# Side-chain changes in a nanobody against a two-component hybrid sensor and regulator

The target is a two-component hybrid sensor and regulator from Sandaracinus amylolyticus.

Target sequence: MDVVIVDDHDDTREVAAEVLRLQGFAVRDFARAEDALDAMESEPPRAAIIDLTLGAMSGEDLARKLRSTGTADHVALVAMTGHTSARENEERLWDCVLIKPVDPFDLARTLRDIVAQK

Starting nanobody, numbered sequentially along the chain: QVQLQESGGGLVQAGGSLRLSCAASGNTSGIREMGWYRQAPGKERELVASIFSDGSTEYADSVKGRFTISRDNAKNTVYLQMNSLKPEDTAVYYCAAVADIGGGESGARVLYIRYWGQGTQVTVSS

Here is the predicted structure of the unmutated complex.
Amino acid sequence: MDVVIVDDHDDTREVAAEVLRLQGFAVRDFARAEDALDAMESEPPRAAIIDLTLGAMSGEDLARKLRSTGTADHVALVAMTGHTSARENEERLWDCVLIKPVDPFDLARTLRDIVAQK
Amino acid sequence: QVQLQESGGGLVQAGGSLRLSCAASGNTSGIREMGWYRQAPGKERELVASIFSDGSTEYADSVKGRFTISRDNAKNTVYLQMNSLKPEDTAVYYCAAVADIGGGESGARVLYIRYWGQGTQVTVSS
Repeated sequence: MDVVIVDDHDDTREVAAEVLRLQGFAVRDFARAEDALDAMESEPPRAAIIDLTLGAMSGEDLARKLRSTGTADHVALVAMTGHTSARENEERLWDCVLIKPVDPFDLARTLRDIVAQK
Repeated sequence: QVQLQESGGGLVQAGGSLRLSCAASGNTSGIREMGWYRQAPGKERELVASIFSDGSTEYADSVKGRFTISRDNAKNTVYLQMNSLKPEDTAVYYCAAVADIGGGESGARVLYIRYWGQGTQVTVSS
């Protein structure tokens, strides 16, 4: 399965990418939302996992841009948040919202479940 | 996991009516919203109608007054009654369900997950 991870925290991102690769995912990882957007518009993944605490471009802005092209209709958009409140999908941007910390092995199982439905 | 199965699509003349059904199965406890989206060729997928666990509803402006969403909780099934159909309503209609499944089902702590059906074609001829 081809997935994209967007997370500006290098250690967390690298560990998640390594575990997903060991679980058989083809992973492209990005520290910056802008770089991820360019890559996903060029080659859409099956799923994109986006940390909502990104720097200059928010994870919500990234999701909005992906949705606006229609390309994201076939991409499962997964948010990772530190909040337990219902900052959920007021704009219906996300197919899944996960509460950090997320164990990368549990992430792998979740991704397979979500994509099997799309 | 939640599985969704749409039915009721087909070909109908302009001005006619269709009723779509979407049955949910699997781990349905925690579903808090079900609804319908549609996608015409070359267009973005758009919300058509939703019904929430508290019974409240939401409709796209383009279908208000013509479409009605309803729910049968005993059957975990949602219906979309589509009246006064127009050629512009031609699309693949997708059922969607939103669940908030607190930790454990997939191993991750899930605040929100949306499930999709496979889609059913609605074609409105002039």

All structures and binding effects described here are computed predictions rather than measurements.

## Step 1: S106K/R109F

The double change S106K/R109F, in the binder's CDR3 loop, ranks worse than the starting design. It moves a positive charge along the loop and adds an aromatic ring. Neither sequence is placed reliably on the target, so contacts cannot explain the difference. The start remains the working design.

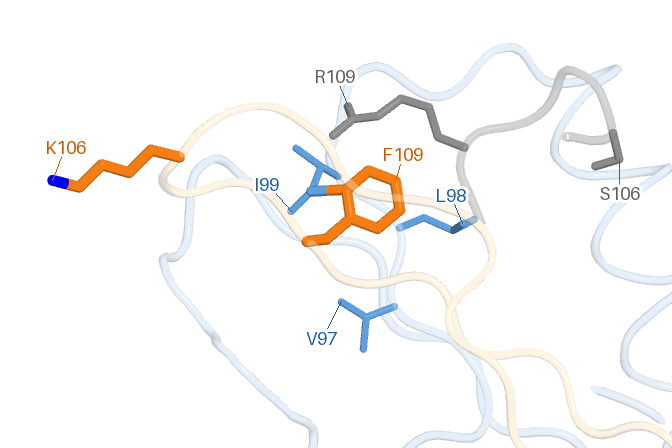
S106K/R109F near target V97, L98 and I99, with the old binder laid onto the new pose, old side chains in gray, new ones in orange and target residues in blue. These views use one predicted model apiece and draw its polar contacts as dashes; the text counts only contacts that most of the models share.

## Step 2: Y115Q

Y115Q, which trades an aromatic ring at the end of CDR3 for an amide, comes out behind in the prediction. The binding mode is uncertain both before and after, leaving the cause unknown. Tyrosine stays.

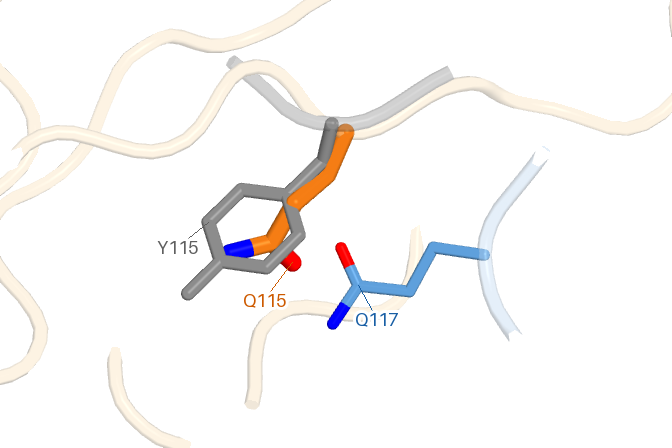
Y115Q beside target Q117.

## Step 3: G104W/Y112F

With G104W/Y112F in CDR3, the nanobody ranks better, and this becomes the working design. A defined complex now emerges. Binder W104 lies against the target's helical residues T110 and D113 and hydrogen-bonds to T110. Binder F112 nestles among target N89, W94 and V97, pairing its backbone with that of V97 on a strand. The rings plausibly anchor the loop at separate sites, although their individual contributions cannot be told apart.

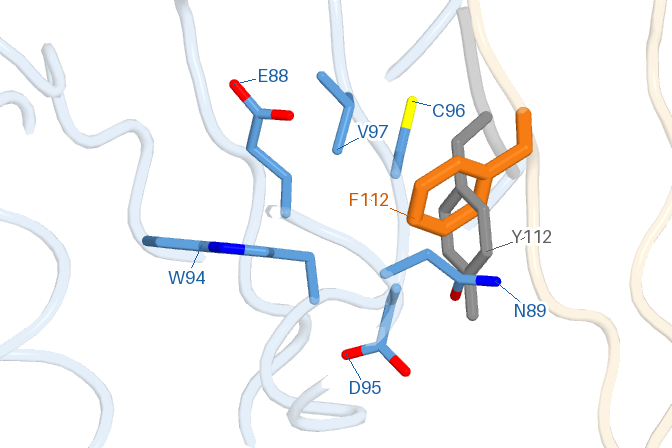
Y112F among target N89, W94 and V97.

## Step 4: F112H

F112H is predicted to be strongly deleterious and is discarded. Phenylalanine rests against target N89, W94 and V97, whereas with histidine the binder has no dependable placement. A smaller, more polar ring is probably a poor partner for the nonpolar surfaces of tryptophan and valine.

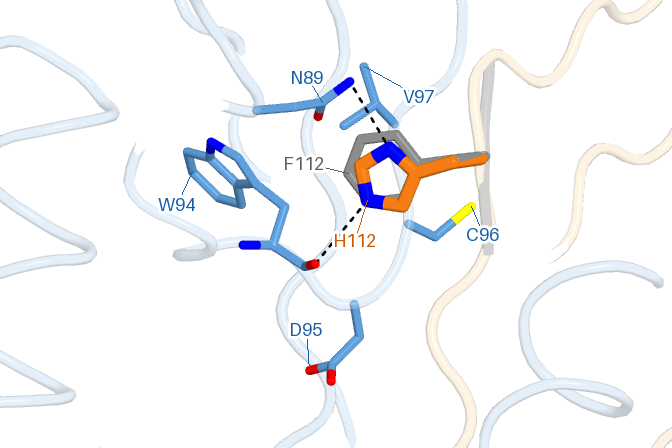
F112H with target N89, W94 and V97.

## Step 5: S106R

The CDR3 change S106R is predicted to be roughly neutral. The serine only grazes target D106 and R109, and the arginine finds no lasting partner, which may be why its charge makes little difference. Binder L111 gains contact with target T84, without evident benefit. The working design is unchanged.

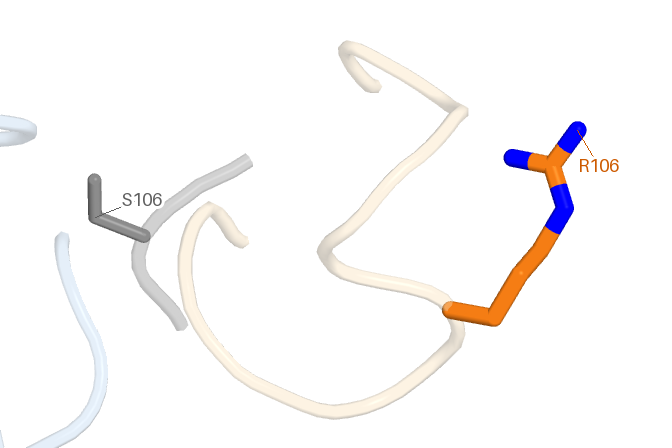
S106R, with the old binder laid onto the new pose and no target residue near enough to draw.

## Step 6: E33D

E33D in CDR1 makes the nanobody less likely to bind, by the model. Binder E33 forms a salt bridge with R92 in a target loop, and with aspartate the whole pose becomes uncertain. The charge is conserved but the side chain is one methylene shorter, suggesting that reach matters. Glutamate is retained.

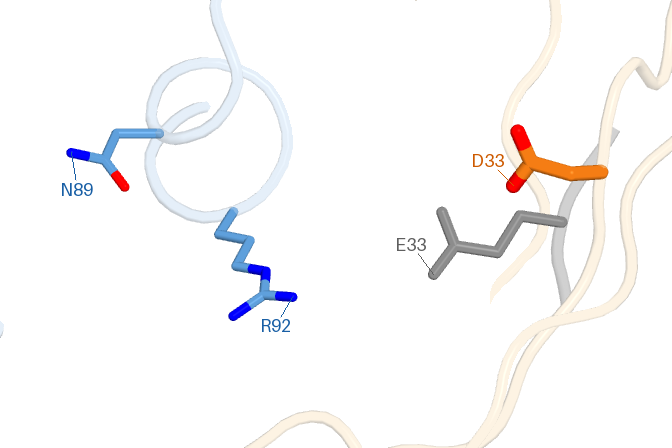
E33D near target N89 and R92.

## Step 7: S106N/R109L

The CDR3 pair S106N/R109L ranks worse and is not kept. Binder N106 gains a hydrogen bond to target D113, while L109 preserves the arginine's backbone hydrogen bond and packing with target I99. In the framework, Y37 loses contact with target R92. That loss might contribute, but the contacts at the changed positions do not explain the decline.

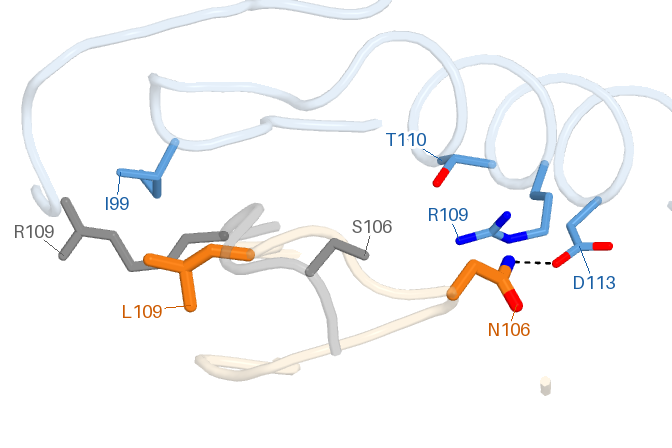
S106N/R109L near target I99, R109, T110 and D113, with the old binder laid onto the new pose.

## Step 8: V110D/L111I

V110D/L111I comes out far behind in the prediction and is dropped. In the working design these CDR3 residues run along the target strand, V110 against target L98 and L111 against target V97, with which it also shares a backbone hydrogen bond. The variant cannot be positioned with confidence. Burying a carboxylate against leucine would be costly, though the altered branching at position 111 may also matter.

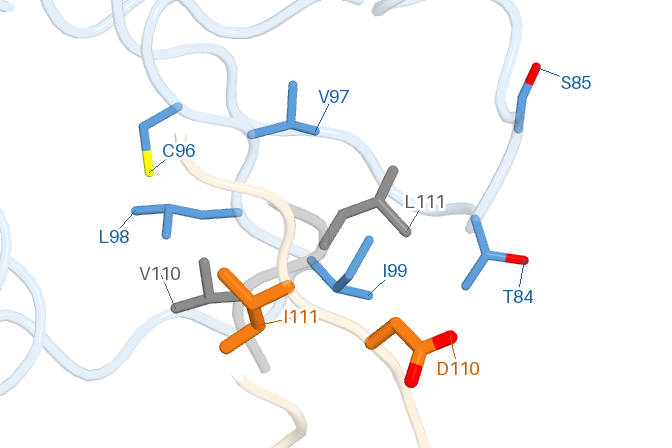
V110D/L111I beside target V97, L98 and I99, with the variant laid onto the earlier design's pose.

## Step 9: F112S/R114P

With F112S/R114P in CDR3, the design ranks far worse, and both changes are rejected. Binder R114 normally hydrogen-bonds to target N89 and the backbone of W94, and pairs its own backbone with target D95. No reliable pose survives. Serine removes the ring that fits against target W94 and V97, while proline lacks the amide hydrogen used in strand pairing, so either could be responsible.

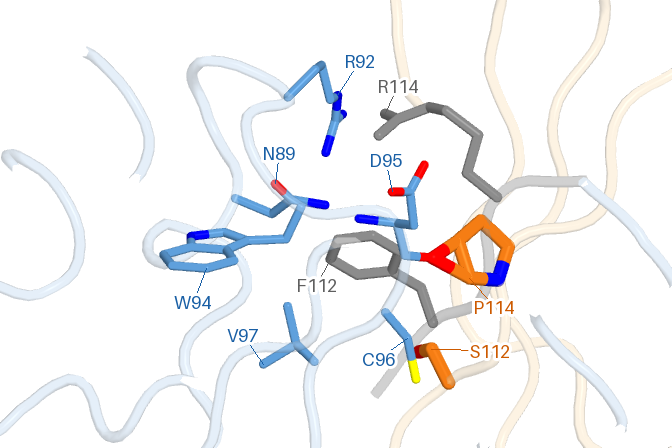
F112S/R114P with target N89, R92, W94, D95 and V97.

## Step 10: S50W/L111I

S50W/L111I is predicted to be highly deleterious and is set aside. S50, in CDR2, only brushes target R92, and binder L111 lies along target V97. The variant's placement is unresolved. Tryptophan may crowd the space around R92, but L111I also appears in step 8 and could account for part of both losses.

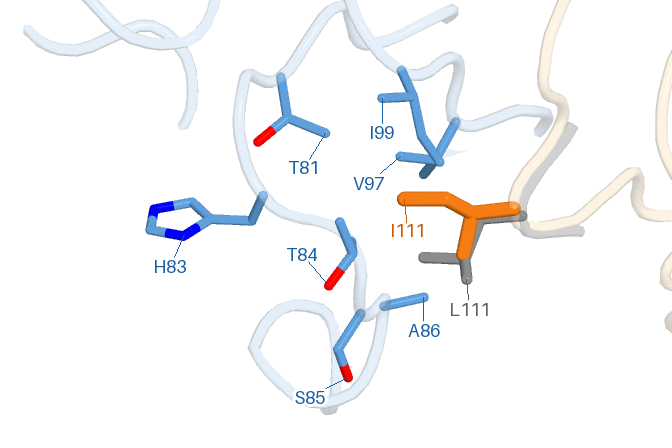
L111I near target T84, V97 and I99.

## Step 11: S50K/R114Q

By the model, S50K/R114Q leaves the nanobody much less likely to bind, and neither change is adopted. Glutamine removes the like-charge approach of binder R114 to target R92, yet the complex loses definition. Lysine at position 50 may introduce fresh repulsion with that same arginine, and glutamine may fail to reproduce the contacts with target N89, W94 and D95.

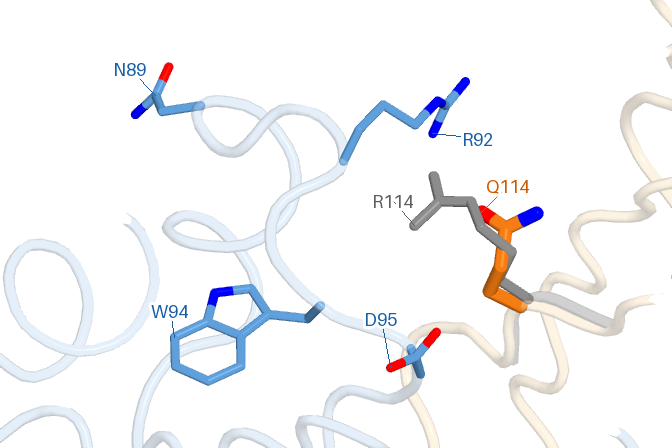
R114Q among target N89, R92, W94 and D95.

## Step 12: S106N/I113M

S106N/I113M in CDR3 comes out ahead in the prediction, and both changes enter the working design. Unlike the loosely engaged serine, N106 leans on target R109, bonds to it through the binder backbone and hydrogen-bonds to target D113. M113 keeps the isoleucine's contact with target C96 and also reaches I114 on the target helix.

Meanwhile, binder Y37 and L47 lose contact with target R92, and binder R114 loses its bond to target N89. The longer, flexible methionine may compensate by filling space between strand and helix, but neither change is tested alone.

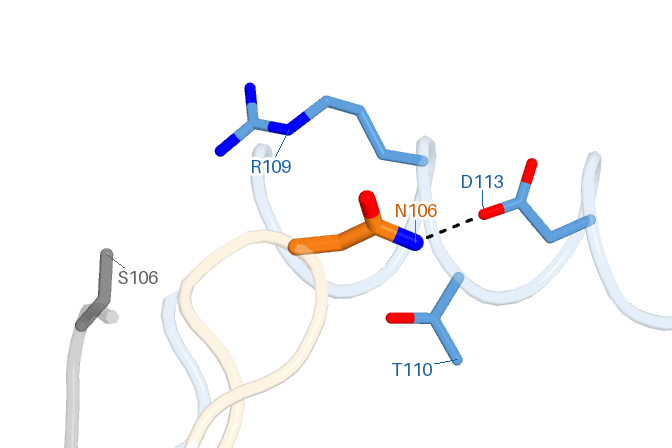
S106N near target R109, T110 and D113, with the old binder laid onto the new pose.

## Step 13: R109I

R109I, in the binder's CDR3, ranks far better and is carried forward. Like arginine, isoleucine sits against target I99 and pairs with its backbone. The differences lie elsewhere: framework E44 now meets target S68, and framework R45 contacts target D73 and hydrogen-bonds to its backbone, while binder N106 gives up its bonds to target R109 and D113.

A β-branched residue may favor the extended backbone needed for strand pairing. Hydrophobicity alone is a less convincing reason, since phenylalanine and leucine here both occur in designs that rank worse, albeit with accompanying changes.

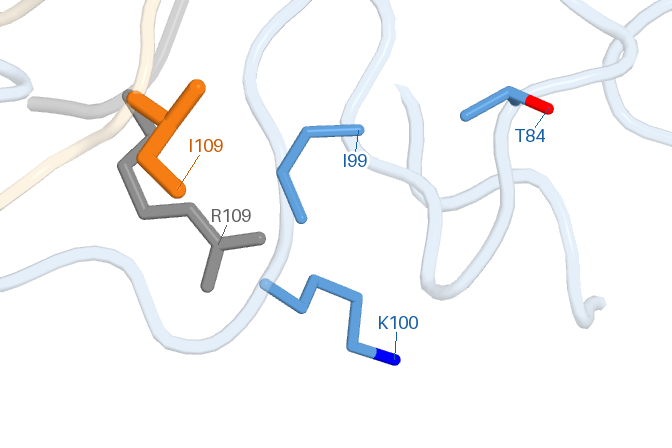
R109I beside target T84, I99 and K100.

## Step 14: S50W/A108N

S50W/A108N falls far behind the working design in the prediction and is discarded. A108, in CDR3, sits against target D106 and bonds to it through the binder backbone, whereas the variant has no trustworthy pose. Asparagine may be too large for this close approach. However, both designs containing S50W fare very poorly, so crowding near target R92 is also plausible.

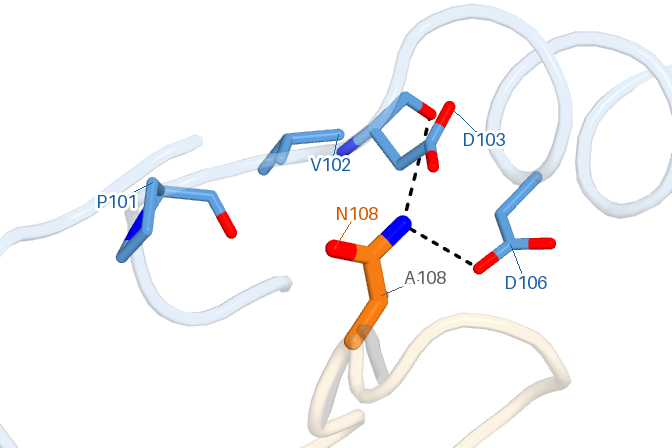
A108N near target V102, D103 and D106.

## Step 15: W104G/N106G

Removing two CDR3 side chains with W104G/N106G is predicted to be strongly deleterious, so both are retained. Binder W104 spans target D106, R109, T110 and D113, while N106 by now touches target D103 and hydrogen-bonds to target D106. Glycine holds no persistent contact at position 104 and only skims the helix at 106.

Binder R45 also loses contacts with target D73, and Y115 loses a hydrogen bond to target D113. Reduced packing and a more flexible loop probably both contribute.

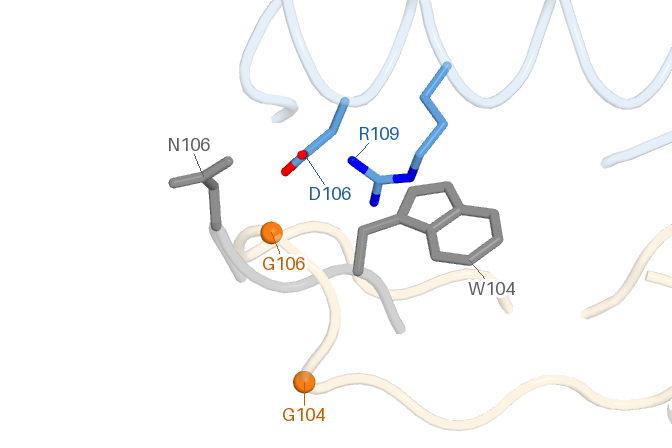
W104G/N106G near target D106 and R109, with the old binder laid onto the new pose.

## Step 16: E33R/N106Y

The E33R/N106Y variant is far less likely to bind, by the model, and is not pursued. Its position on the target is indeterminate. Reversing the charge at binder position 33 would turn the salt bridge with target R92 into a repulsion. A bulky tyrosine may also fit poorly where asparagine meets target D103 and D106.

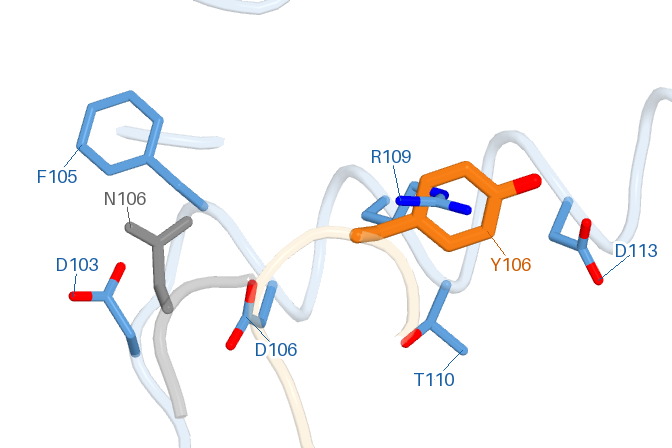
N106Y near target D103, F105, D106 and R109, with the variant laid onto the earlier design's pose.

## Step 17: E33Q

E33Q on its own ranks far worse, and glutamate stays. The salt bridge to target R92 gives way to a glancing contact with target E91. Binder V98 gains contact with E91 and binder R114 forms a salt bridge with target D95, but framework E44 leaves target S68 and R45 loses its hydrogen bonds with target D73. Because glutamine is close to glutamate in size, the result points to a need for negative charge.

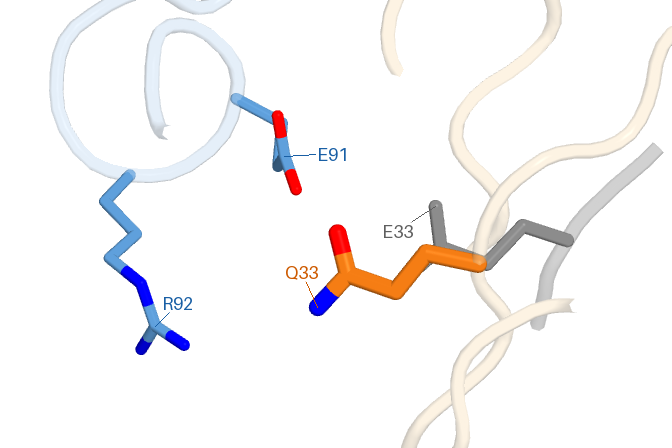
E33Q beside target E91 and R92.

## Step 18: N106D/F112Y

N106D/F112Y comes out far behind in the prediction and is rejected. The binder's new aspartate lies close to target D106, replacing hydrogen bonds with a meeting of like charges. Binder Y112 keeps most of the phenylalanine's contacts and adds a hydrogen bond to target N89. Elsewhere, binder R45 loses contacts with target D73, and W104 loses its bond to target T110. Repulsion is the more obvious explanation, although a cost from the added hydroxyl cannot be excluded.

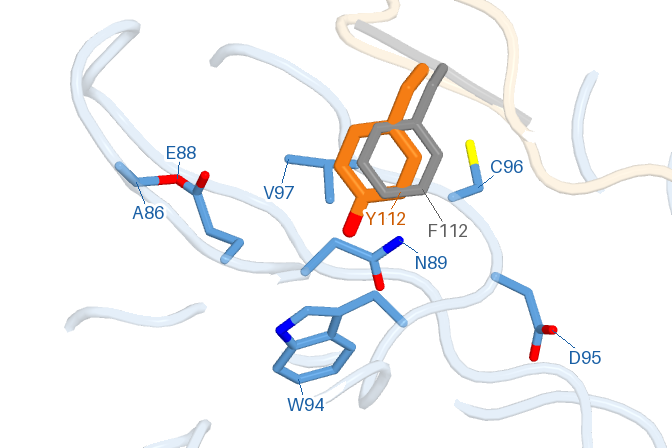
F112Y among target N89, W94, D95 and V97.

## The resulting design: G104W/S106N/R109I/Y112F/I113M

The best design is the one reached in step 13. It ranks far better than the start, and its interface is predicted with moderate confidence.

Final sequence: QVQLQESGGGLVQAGGSLRLSCAASGNTSGIREMGWYRQAPGKERELVASIFSDGSTEYADSVKGRFTISRDNAKNTVYLQMNSLKPEDTAVYYCAAVADIGGWENGAIVLFMRYWGQGTQVTVSS

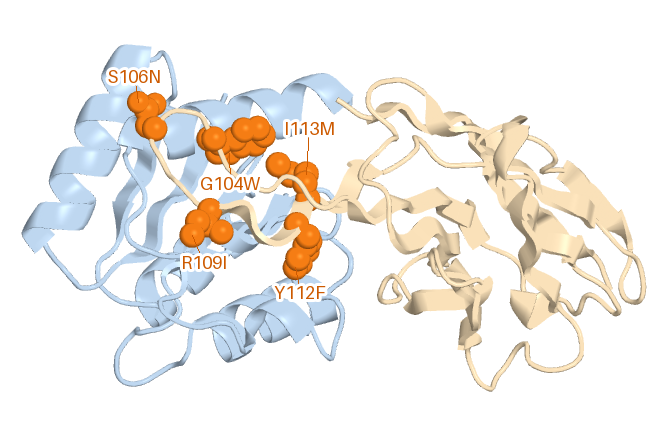
The whole final complex, with the target in pale blue, the binder in pale orange and the side chains that differ from the start as orange spheres.

## What the target wants from a binder

The predictions favor a CDR3 that pairs its backbone with target residues D95 to I99 and covers them with largely nonpolar side chains. Isoleucine at binder position 109 and phenylalanine at 112 have the most direct support, each from a single change. V110, L111 and M113 complete this surface, with methionine extending to target I114, and binder R114 continues the backbone pairing.

Against the target helix from D106 to D113, the favored combination is a large aromatic residue at binder position 104, a neutral hydrogen-bonding asparagine at 106 and a small residue at 108, although these preferences rest on paired changes. Target R92 is best served by glutamate at binder position 33, apparently for both its length and its charge. In the final model, binder E58, Y37 and L47 also surround that arginine, while framework Q39, E44 and R45 engage the target around S68 to D73.

The predictions disfavor shortening or neutralizing binder E33 and replacing F112 with histidine. With less certainty about the individual causes, they also argue against positive charge at 33, bulky or basic residues at 50, acids at 106 or 110, isoleucine at 111, serine at 112, proline or glutamine at 114, and glycines at 104 and 106.